# Nanobody substitutions against a dinitrogenase iron-molybdenum cofactor biosynthesis domain-containing protein

Target, a bacterial dinitrogenase iron-molybdenum cofactor biosynthesis domain-containing protein: MKIAVPVKEKSLTSEVDDRFARAAFIAIYDIENETVEFLENEAIQAHGAGPKMVEALSKKGTNILIAKSVGQNAFTAINQTGIKVYLAKDGTAEENIKSVIEGTATELKEPRPSSH

Starting nanobody, numbered sequentially along its chain: EVQLVESGGGLVQTGGSLRLSCTASGSIGRFYFIGWYRQVPGTQYELVAGIYKNGSLTYEDSVKGRFTISRDNAKNTLYLQMNSLKPEDTGMYYCAGLVGRLFQMSWGQGTQVTVSS

Predicted complex (target, then binder):
């Protein structure tokens, strides 16, 4: 189970970056192994960055994205990959990851119940 | 697919104690996080206390020193010892945890705790 967080620096104590697709780094936290990997955003940051970042997250096996904002096209792409999106709170990547694991974070949209 | 069943709720006077139990249908030690949540009607769920897979504990500030969470892996059971109960502790208490590859919380059905003044 992997959680992605856009960050300003290569650290879990970094503040969450408010720019998902244009963040310099994405932290990818592996819950099971308790390890972190950092993706550097080397793609062109002009246009098409959102879908390219979604593709990179999908290839890394990401299950959850924590972000302050996600554009419409990026959000559609994320949902098609099966990645869930949670709203980031002000604070560090580590604090936001804990909120998601503890079930106290807010999903960007309300999930539909699996039953009627 | 892990089922969680809570028990131990009831009516108690202010200053009293209750012990909640939550039995899992599978290994409780495989939860990434498992805890107790409570809801007062018309409010959101709040985390009361929880245990991470690595054994780290977390408590809501208002219950620190009064409530103790623990688990018994051999019995697949999570406990909440609630001491010095106050009327504001009244609510529906749920056992819930994060397990499995689907990254989905498993929730019990809840047990009512009512603290009378």
């Amino acid at each position: 189970m992997k959680i992605a967080v856009p960050v300003k620096e290569k650290s879990l104590t970094s503040e969450v970056d408010d720019r998902f697709a244009r963040a310099a780094f994405i932290a990818i936290y592996d819950i099971e192994n308790e390890t972190v990997e950092f993706l550097e955003n080397e793609a062109i940051q002009a246009h098409g960055a959102g879908p390219k970042m979604v593709e990179a997250l999908s290839k890394k096996g990401t299950n959850i994205l924590i972000a302050k904002s996600v554009g419409q096209n990026a959000f559609t792409a994320i949902n098609q990959t099966g990645i869930k999106v949670y709203l980031a709170k002000d604070g560090t990547a580590e604090e936001n990851i804990k909120s998601v694991i503890e079930g106290t974070a807010t999903e960007l949209k309300e999930p539909r119940p699996s039953s009627h | 697919e892990v089922q969680l069943v809570e028990s131990g709720g009831g009516l108690v006077q202010t200053g009293g104690s209750l012990r909640l139990s939550c039995t899992a249908s599978g290994s409780i030690g495989r939860f990434y996080f498992i805890g107790w949540y409570r809801q007062v009607p018309g409010t959101q769920y709040e985390l009361v206390a929880g245990i991470y897979k690595n054994g780290s504990l977390t408590y809501e500030d208002s219950v620190k020193g009064r409530f103790t969470i623990s688990r018994d892996n051999a019995k697949n059971t999570l406990y909440l010892q609630m001491n010095s109960l106050k009327p504001e502790d009244t609510g529906m208490y749920y056992c819930a945890g994060l397990v499995g590859r689907l990254f989905q919380m498993s929730w019990g059905q809840g047990t009512q705790v009512t603290v009378s003044s």

None of these binders has been made or tested, and all structures and binding outcomes are computed predictions.

## Y to W at position 32, L to F at 98, R to K at 101

Against the target, these substitutions make for a far worse predicted binder. In the starting design, the first baseline, CDR1 residue Y32 lies against target M1, I31 and E32. In CDR3, L98 meets target I101 and R101 grazes target M1. The candidate has no reliable pose, so crowding by the larger rings is only a possibility.

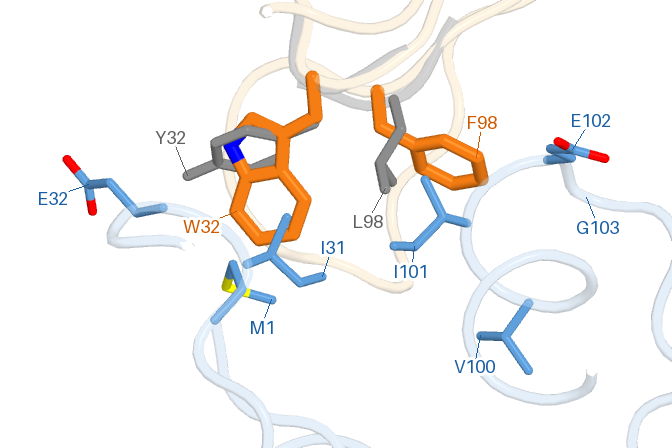
Y to W at 32 and L to F at 98, overlaid on the earlier pose near target M1, I31 and I101, with old side chains gray, new ones orange and target residues blue. These views use one predicted model apiece and draw its polar contacts as dashes; the description keeps to bonds found in a majority of the models.

## F to Q at position 33, Y to S at 52, L to I at 102

With these substitutions, the predicted verdict is severe impairment. Baseline F33 (CDR1) and Y52 (CDR2) cover target I101 and E102, with Y52 hydrogen bonding to the glutamate, while binder L102 (CDR3) only brushes target M1. No dependable pose emerges, plausibly because both aromatic rings are gone.

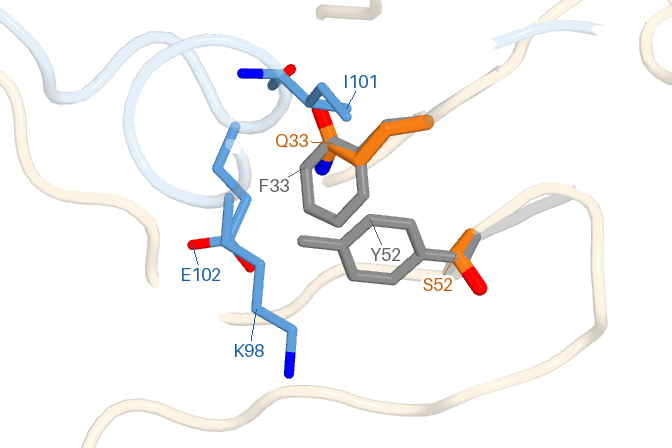
Y to S at 52 and F to Q at 33, overlaid on the earlier pose near target I101 and E102.

## F to Y at position 33, Y to F at 52, R to Y at 101

This combination is predicted to be highly unfavorable. Both rings over target I101 and E102 remain, but binder position 33 gains a hydroxyl and position 52 loses the one suited to bonding with the glutamate. The pose is unresolved, and the new ring at binder position 101 may also contribute.

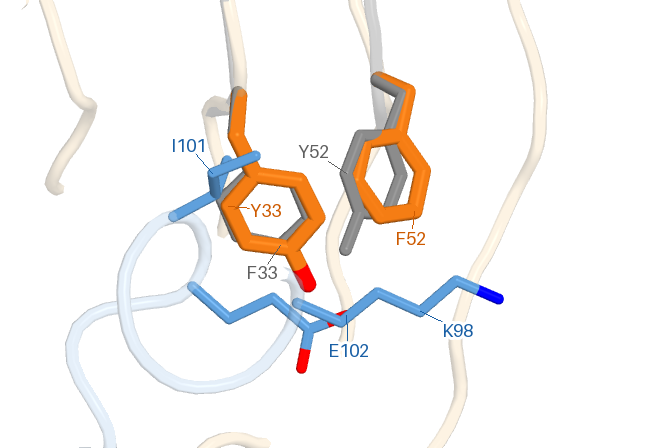
Y to F at 52 and F to Y at 33, overlaid on the earlier pose near target I101 and E102.

## Y to D at position 32, L to F at 102

This variant is predicted to bind the target worse. It adopts a different pose, in which binder D32 forms a salt bridge with target K84 and binder F102 grazes target Y86. The charge pair apparently does not repay the loss of the tyrosine's packing on target M1, I31 and E32.

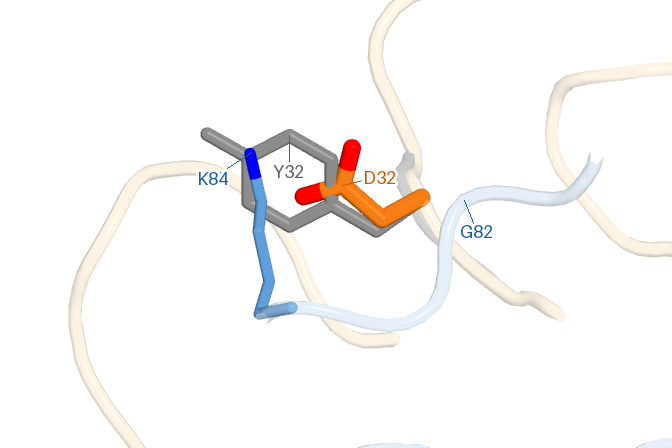
Y to D at 32 near target G82 and K84, with the old binder overlaid on the new pose.

## G to P at position 100, F to V at 103

Predicted binding improves after these CDR3 substitutions, and the candidate becomes the baseline. Binder P100 rests against target E32, whereas the glycine only brushed target M1. Binder V103 meets target N63 and I64, replacing the phenylalanine's broader contact with target M1, I3, I31, I64 and V100.

Binder Y32 leaves target M1, reaches target I101 and hydrogen bonds to target E34, while binder L98 picks up target M1. Proline may stiffen the loop and valine may let it settle, but their effects cannot be separated.

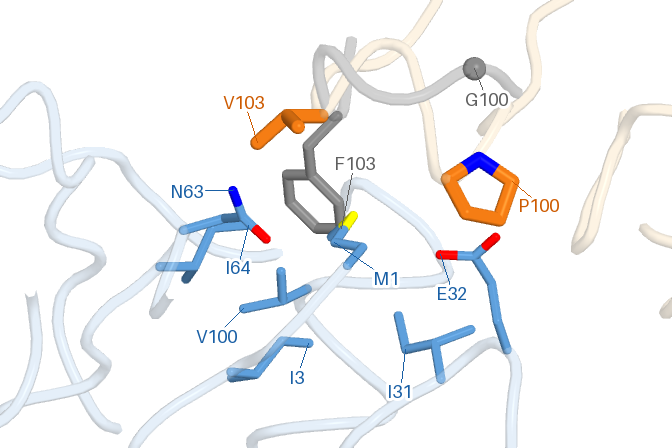
F to V at 103 and G to P at 100, near target M1, E32, N63 and I64.

## Y to M at position 32, F to P at 33, P to E at 100, Q to P at 104

These substitutions make for a much poorer predicted binder, with no trustworthy pose. They remove both CDR1 rings from target I101, along with the groups that hydrogen bond to target E34 (binder Y32) and K84 (binder Q104, in CDR3). The new glutamate could also repel target E32.

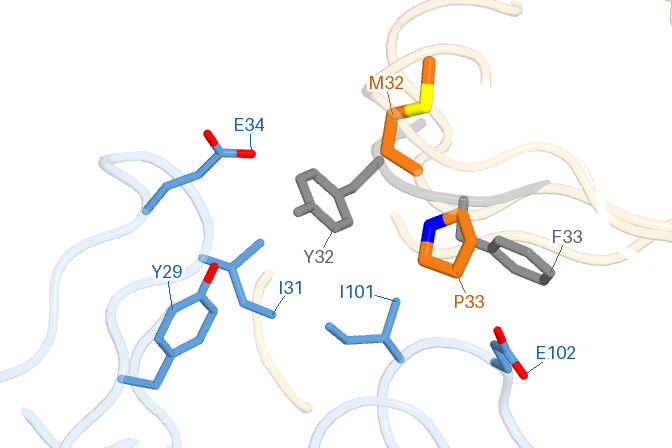
Y to M at 32 and F to P at 33, overlaid on the earlier pose near target I31, E34 and I101.

## Y to I at position 32, F to G at 33, Y to W at 52, L to T at 98

If this set is introduced, binding is expected to suffer greatly. All the replaced residues contact target I101 in the baseline, and the candidate cannot be placed with confidence. Dismantling their shared hydrophobic cover is a likely cause.

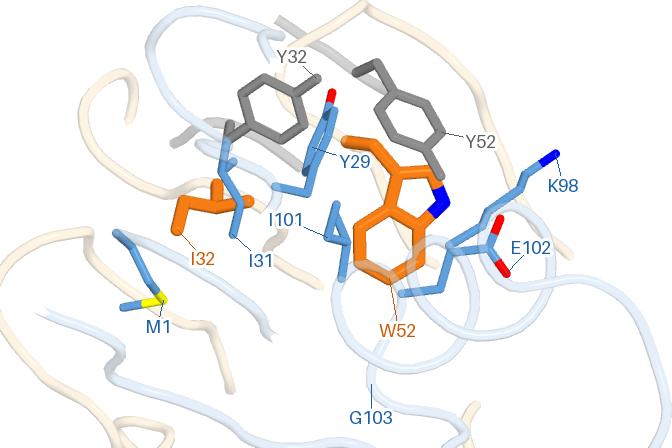
Y to W at 52 and Y to I at 32, near target I31, I101 and E102.

## F to I at position 33, L to F at 98, V to I at 103, Q to D at 104

The predicted effect of this combination is unfavorable. Binder I33 and F98 keep their predecessors' partners, and I103 adds contact with target M1 and a backbone hydrogen bond to target K84. Binder D104 turns a hydrogen bond with that lysine into a salt bridge, and framework Y37 gains packing against target E102.

However, binder Y32 loses its bond to target E34, and binder Y52 leaves target I101. These losses may outweigh the gains.

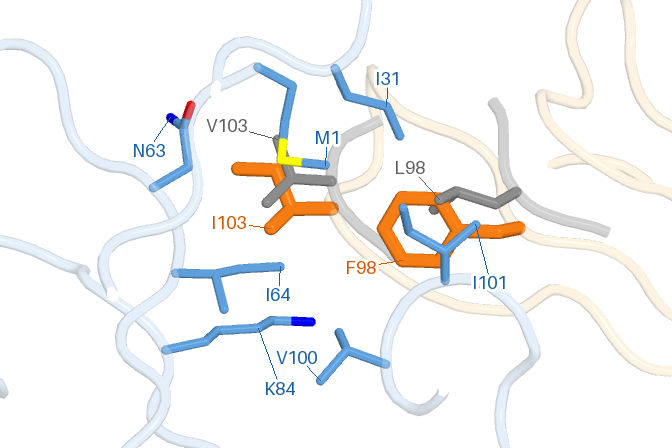
V to I at 103 and L to F at 98, near target M1, I64, K84 and I101.

## Y to F at position 52, V to A at 103

This variant is predicted to bind far worse. Without the hydroxyl, binder F52 makes no hydrogen bond to target E102 and only skims target K98, I101 and E102. The short binder A103 meets target M1 instead of N63 and I64, and binder Y32 loses its bond to target E34. Both the CDR2 and CDR3 contacts appear to loosen.

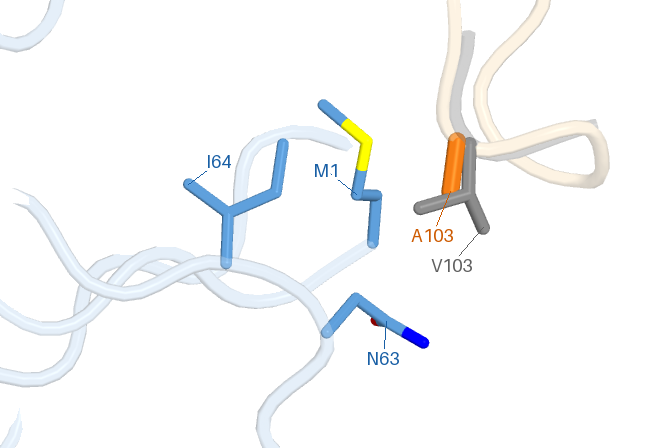
V to A at 103, near target M1, N63 and I64.

## F to Y at position 33, Y to D at 52, L to Y at 98, P to L at 100

Predicted binding drops sharply after these substitutions, and no reliable pose remains. Aspartate puts a negative charge where binder Y52 bonded to target E102, which could be repulsive. The new tyrosines also bring bulk and polarity toward hydrophobic target I101.

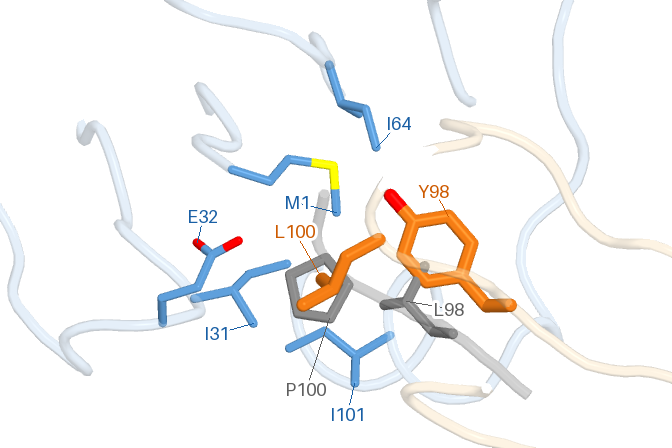
L to Y at 98 and P to L at 100, near target M1, E32 and I101.

## P to L at position 100, M to S at 105

This CDR3 pair makes for a worse predicted binder. Binder L100 touches target I31 as well as E32, but S105 loses the methionine's contact with target G103. The hydrogen bonds to target E34 and K84 disappear, as does binder L98's contact with target M1. Losses away from the substituted sites suggest that the loop seats less well.

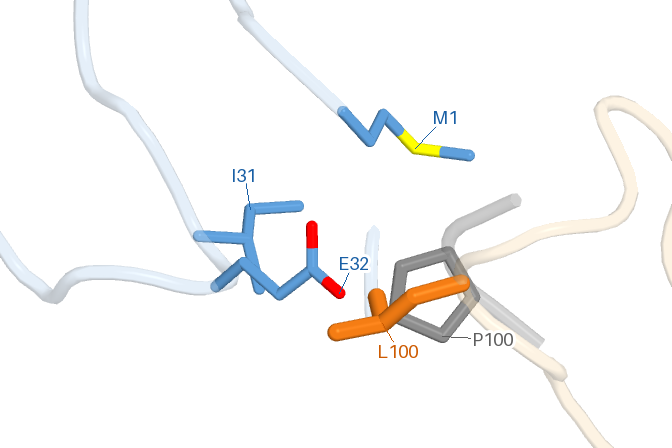
P to L at 100, near target M1, I31 and E32.

## Y to W at position 32, L to M at 98, P to Y at 100, V to M at 103

With these substitutions, the predicted verdict is impairment. Binder W32 lies against target I31 and E32 but gives up target I101 and the bond to E34, while binder M98 only grazes target V100 and I101. Binder Y100 and M103 shift toward target M1, and Q104 no longer bonds to target K84. The larger residues seem to fit less closely.

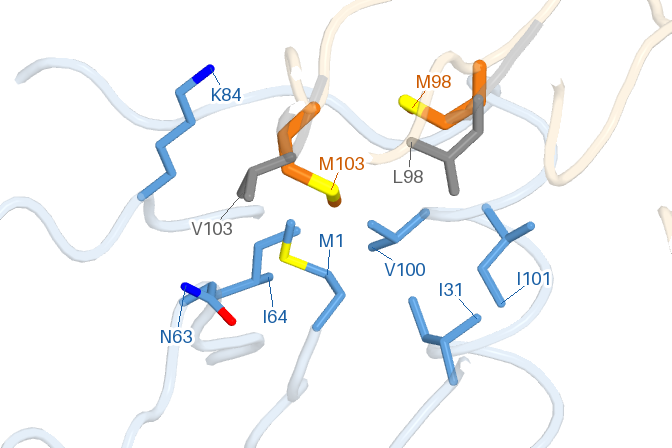
V to M at 103 and L to M at 98, near target M1, I64 and I101.

## Y to F at position 52, L to V at 98, P to I at 100

This set is predicted to be strongly unfavorable, and its pose is uncertain. It removes the hydroxyl that bonds to target E102, shortens a side chain facing target I101 and gives up the proline beside target E32. Each candidate carrying F52 fares badly, though none isolates it.

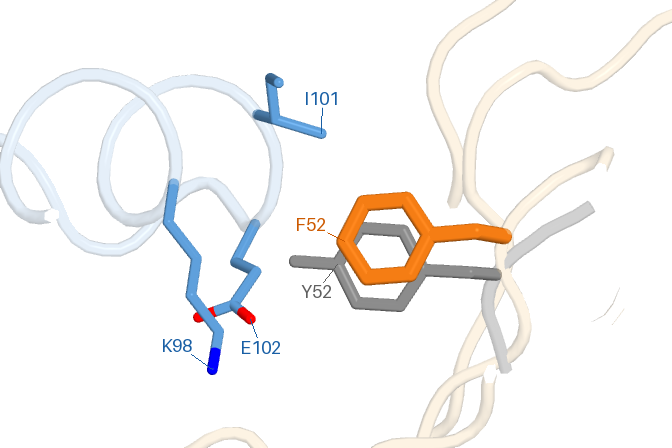
Y to F at 52, near target K98, I101 and E102.

## F to Y at position 33, L to T at 98, P to V at 100

This variant is expected to bind the target worse. Binder Y33 and V100 retain the old contacts, T98 exchanges hydrophobic packing for a hydrogen bond to the backbone of target I101, and framework L47 reaches target T104. These gains apparently fail to offset the lost bonds to target E34 and K84 and binder V103's departure from target N63.

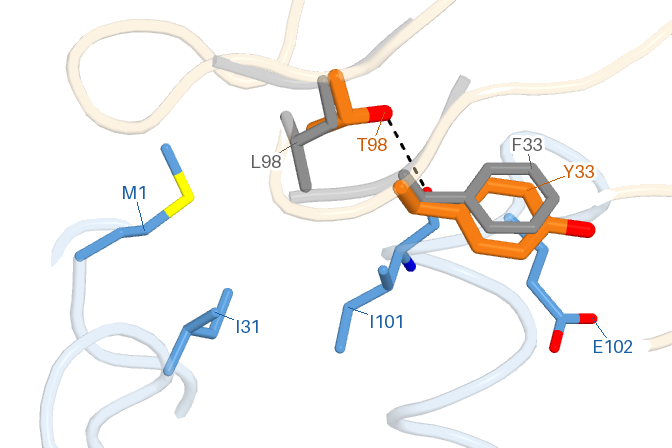
F to Y at 33 and L to T at 98, near target M1, I101 and E102.

## L to A at position 98, M to V at 105

Predicted binding is greatly reduced after this pair. Binder A98 leaves target M1 and hardly reaches target I101, while binder V105 loses target G103. The bonds to target E34 and K84 and the contact with target N63 also go. Shortening both side chains plausibly leaves CDR3 poorly supported.

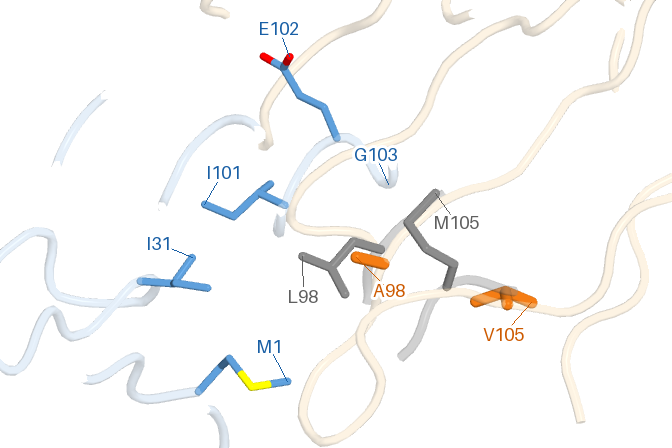
L to A at 98 and M to V at 105, near target M1, I101 and G103.

## K to R at position 53, T to V at 58, Q to D at 104, M to R at 105

These substitutions make for a better predicted binder, which becomes the baseline. Binder R105 trades packing on target G103 for hydrogen bonds to the backbone of target V100 and I101. These lie at a helix end, where free carbonyls suit a positive donor. Binder D104 forms a salt bridge with target K84, as it did in an earlier losing candidate, so that bridge does not guarantee a gain.

In CDR2, V58 packs against target E102, which the threonine only brushed, and position 53 still has no steady partner. Binder L47 moves from target E102 to T104, Y32 adds packing against target E34, and P100 gains a main-chain hydrogen bond with target M1. No single substitution can be credited.

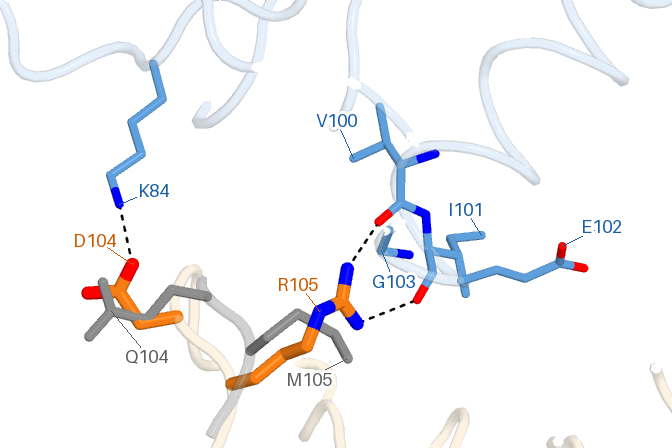
M to R at 105 and Q to D at 104, near target K84, V100 and I101.

## G to S at position 29, V to K at 99, L to E at 102

With this set, the predicted verdict is improvement, and the baseline moves to this candidate. Binder positions 29 (CDR1) and 99 (CDR3) have no steady target contact before or after, and position 102 still only grazes target M1. Binder V103 gains target M1 as L98 loses it, and P100 loses a contact with target I31. These small shifts do not explain the result.

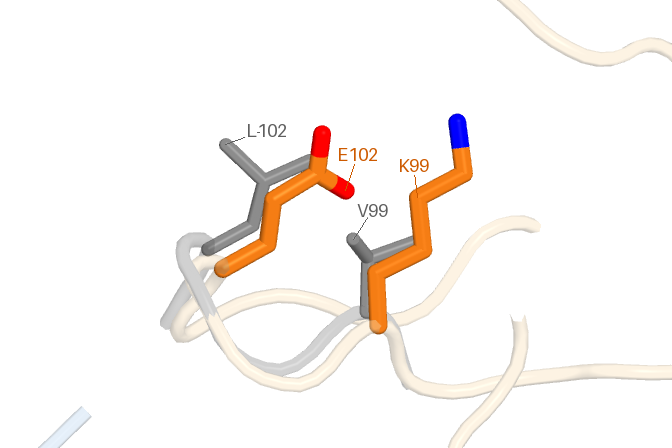
L to E at 102 and V to K at 99, with no target residue close enough to be drawn.

## Y to V at position 32, Y to R at 52, R to N at 101, R to K at 105

The predicted effect of this combination is very unfavorable. Binder V32 keeps target I31 and I101 but loses E34. Binder R52 forms a salt bridge with target E102 without the ring's packing, and N101 forfeits the baseline's salt bridge between binder R101 and target E32. Binder K105 bonds to the backbone of target I101 but not V100.

Binder R53 gains contacts with target I31 and E34, while V58 leaves target E102 and V103 leaves target M1. The new contacts seem a poor substitute for the tyrosines and arginines removed.

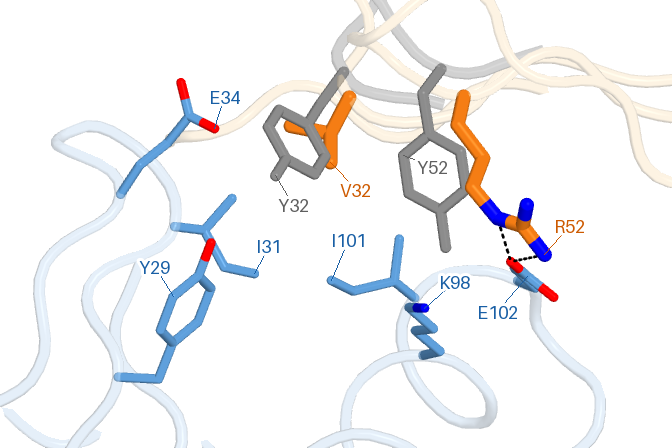
Y to V at 32 and Y to R at 52, near target I31, E34, I101 and E102.

## Y to L at position 32, P to R at 100

This variant is predicted to bind worse. Binder L32 meets target I31 and E32 but loses E34 and I101. Binder R100 lacks the proline's main-chain bond to target M1 and forms a salt bridge with target E32, which binder R101 no longer contacts. The charge pair thus appears merely relocated, while binder L98 also loses target I101.

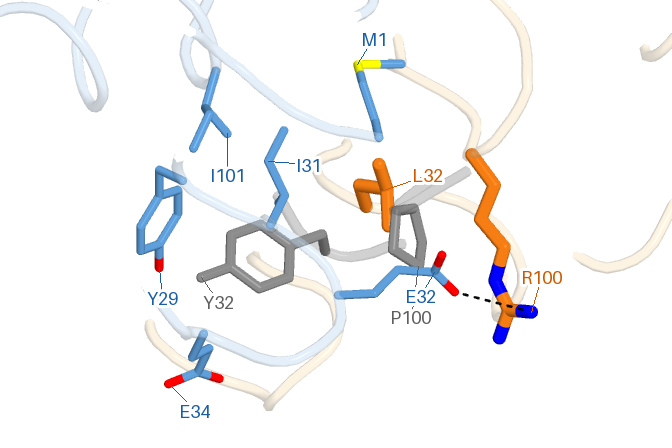
Y to L at 32 and P to R at 100, near target M1, E32, E34 and I101.

## Final design and target preferences

The best design carries S29, R53, V58, K99, P100, E102, V103, D104 and R105. It has a confidently modelled interface and is predicted to bind far better than the starting nanobody.

Final sequence: EVQLVESGGGLVQTGGSLRLSCTASGSISRFYFIGWYRQVPGTQYELVAGIYRNGSLVYEDSVKGRFTISRDNAKNTLYLQMNSLKPEDTGMYYCAGLKPREVDRSWGQGTQVTVSS

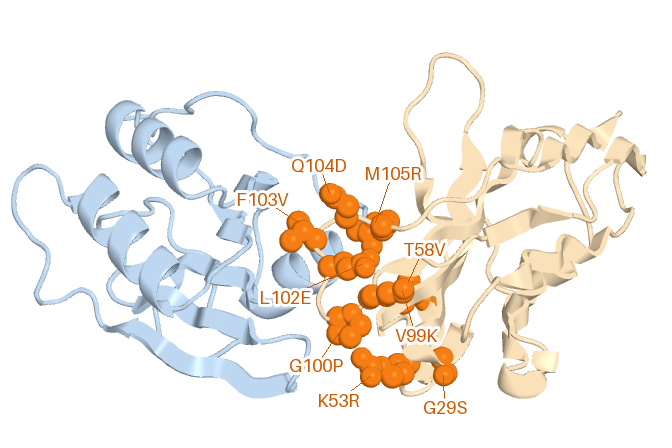
The final complex, with the target pale blue, the binder pale orange and side chains that differ from the start as orange spheres.

The predictions favor hydrophobic cover for target I101 from binder Y32, F33, Y52 and L98, with the tyrosine hydroxyls available to target E34 and E102. Binder V58 packs against target E102, Y37 bonds to its backbone, and L47 meets target T104.

In CDR3, they favor proline at 100 beside target M1 and E32, and a compact valine at 103 against target M1, N63, I64 and K84. The favored charged residues are binder R101 opposite target E32, D104 opposite target K84, and R105 at the backbone of target V100 and I101.

Every candidate that replaces binder Y32, F33, Y52, L98 or P100 is predicted to bind worse, although none tests a substitution alone. The predictions therefore argue against shrinking or enlarging these residues, removing the tyrosine hydroxyls, or buying a salt bridge at the cost of aromatic packing.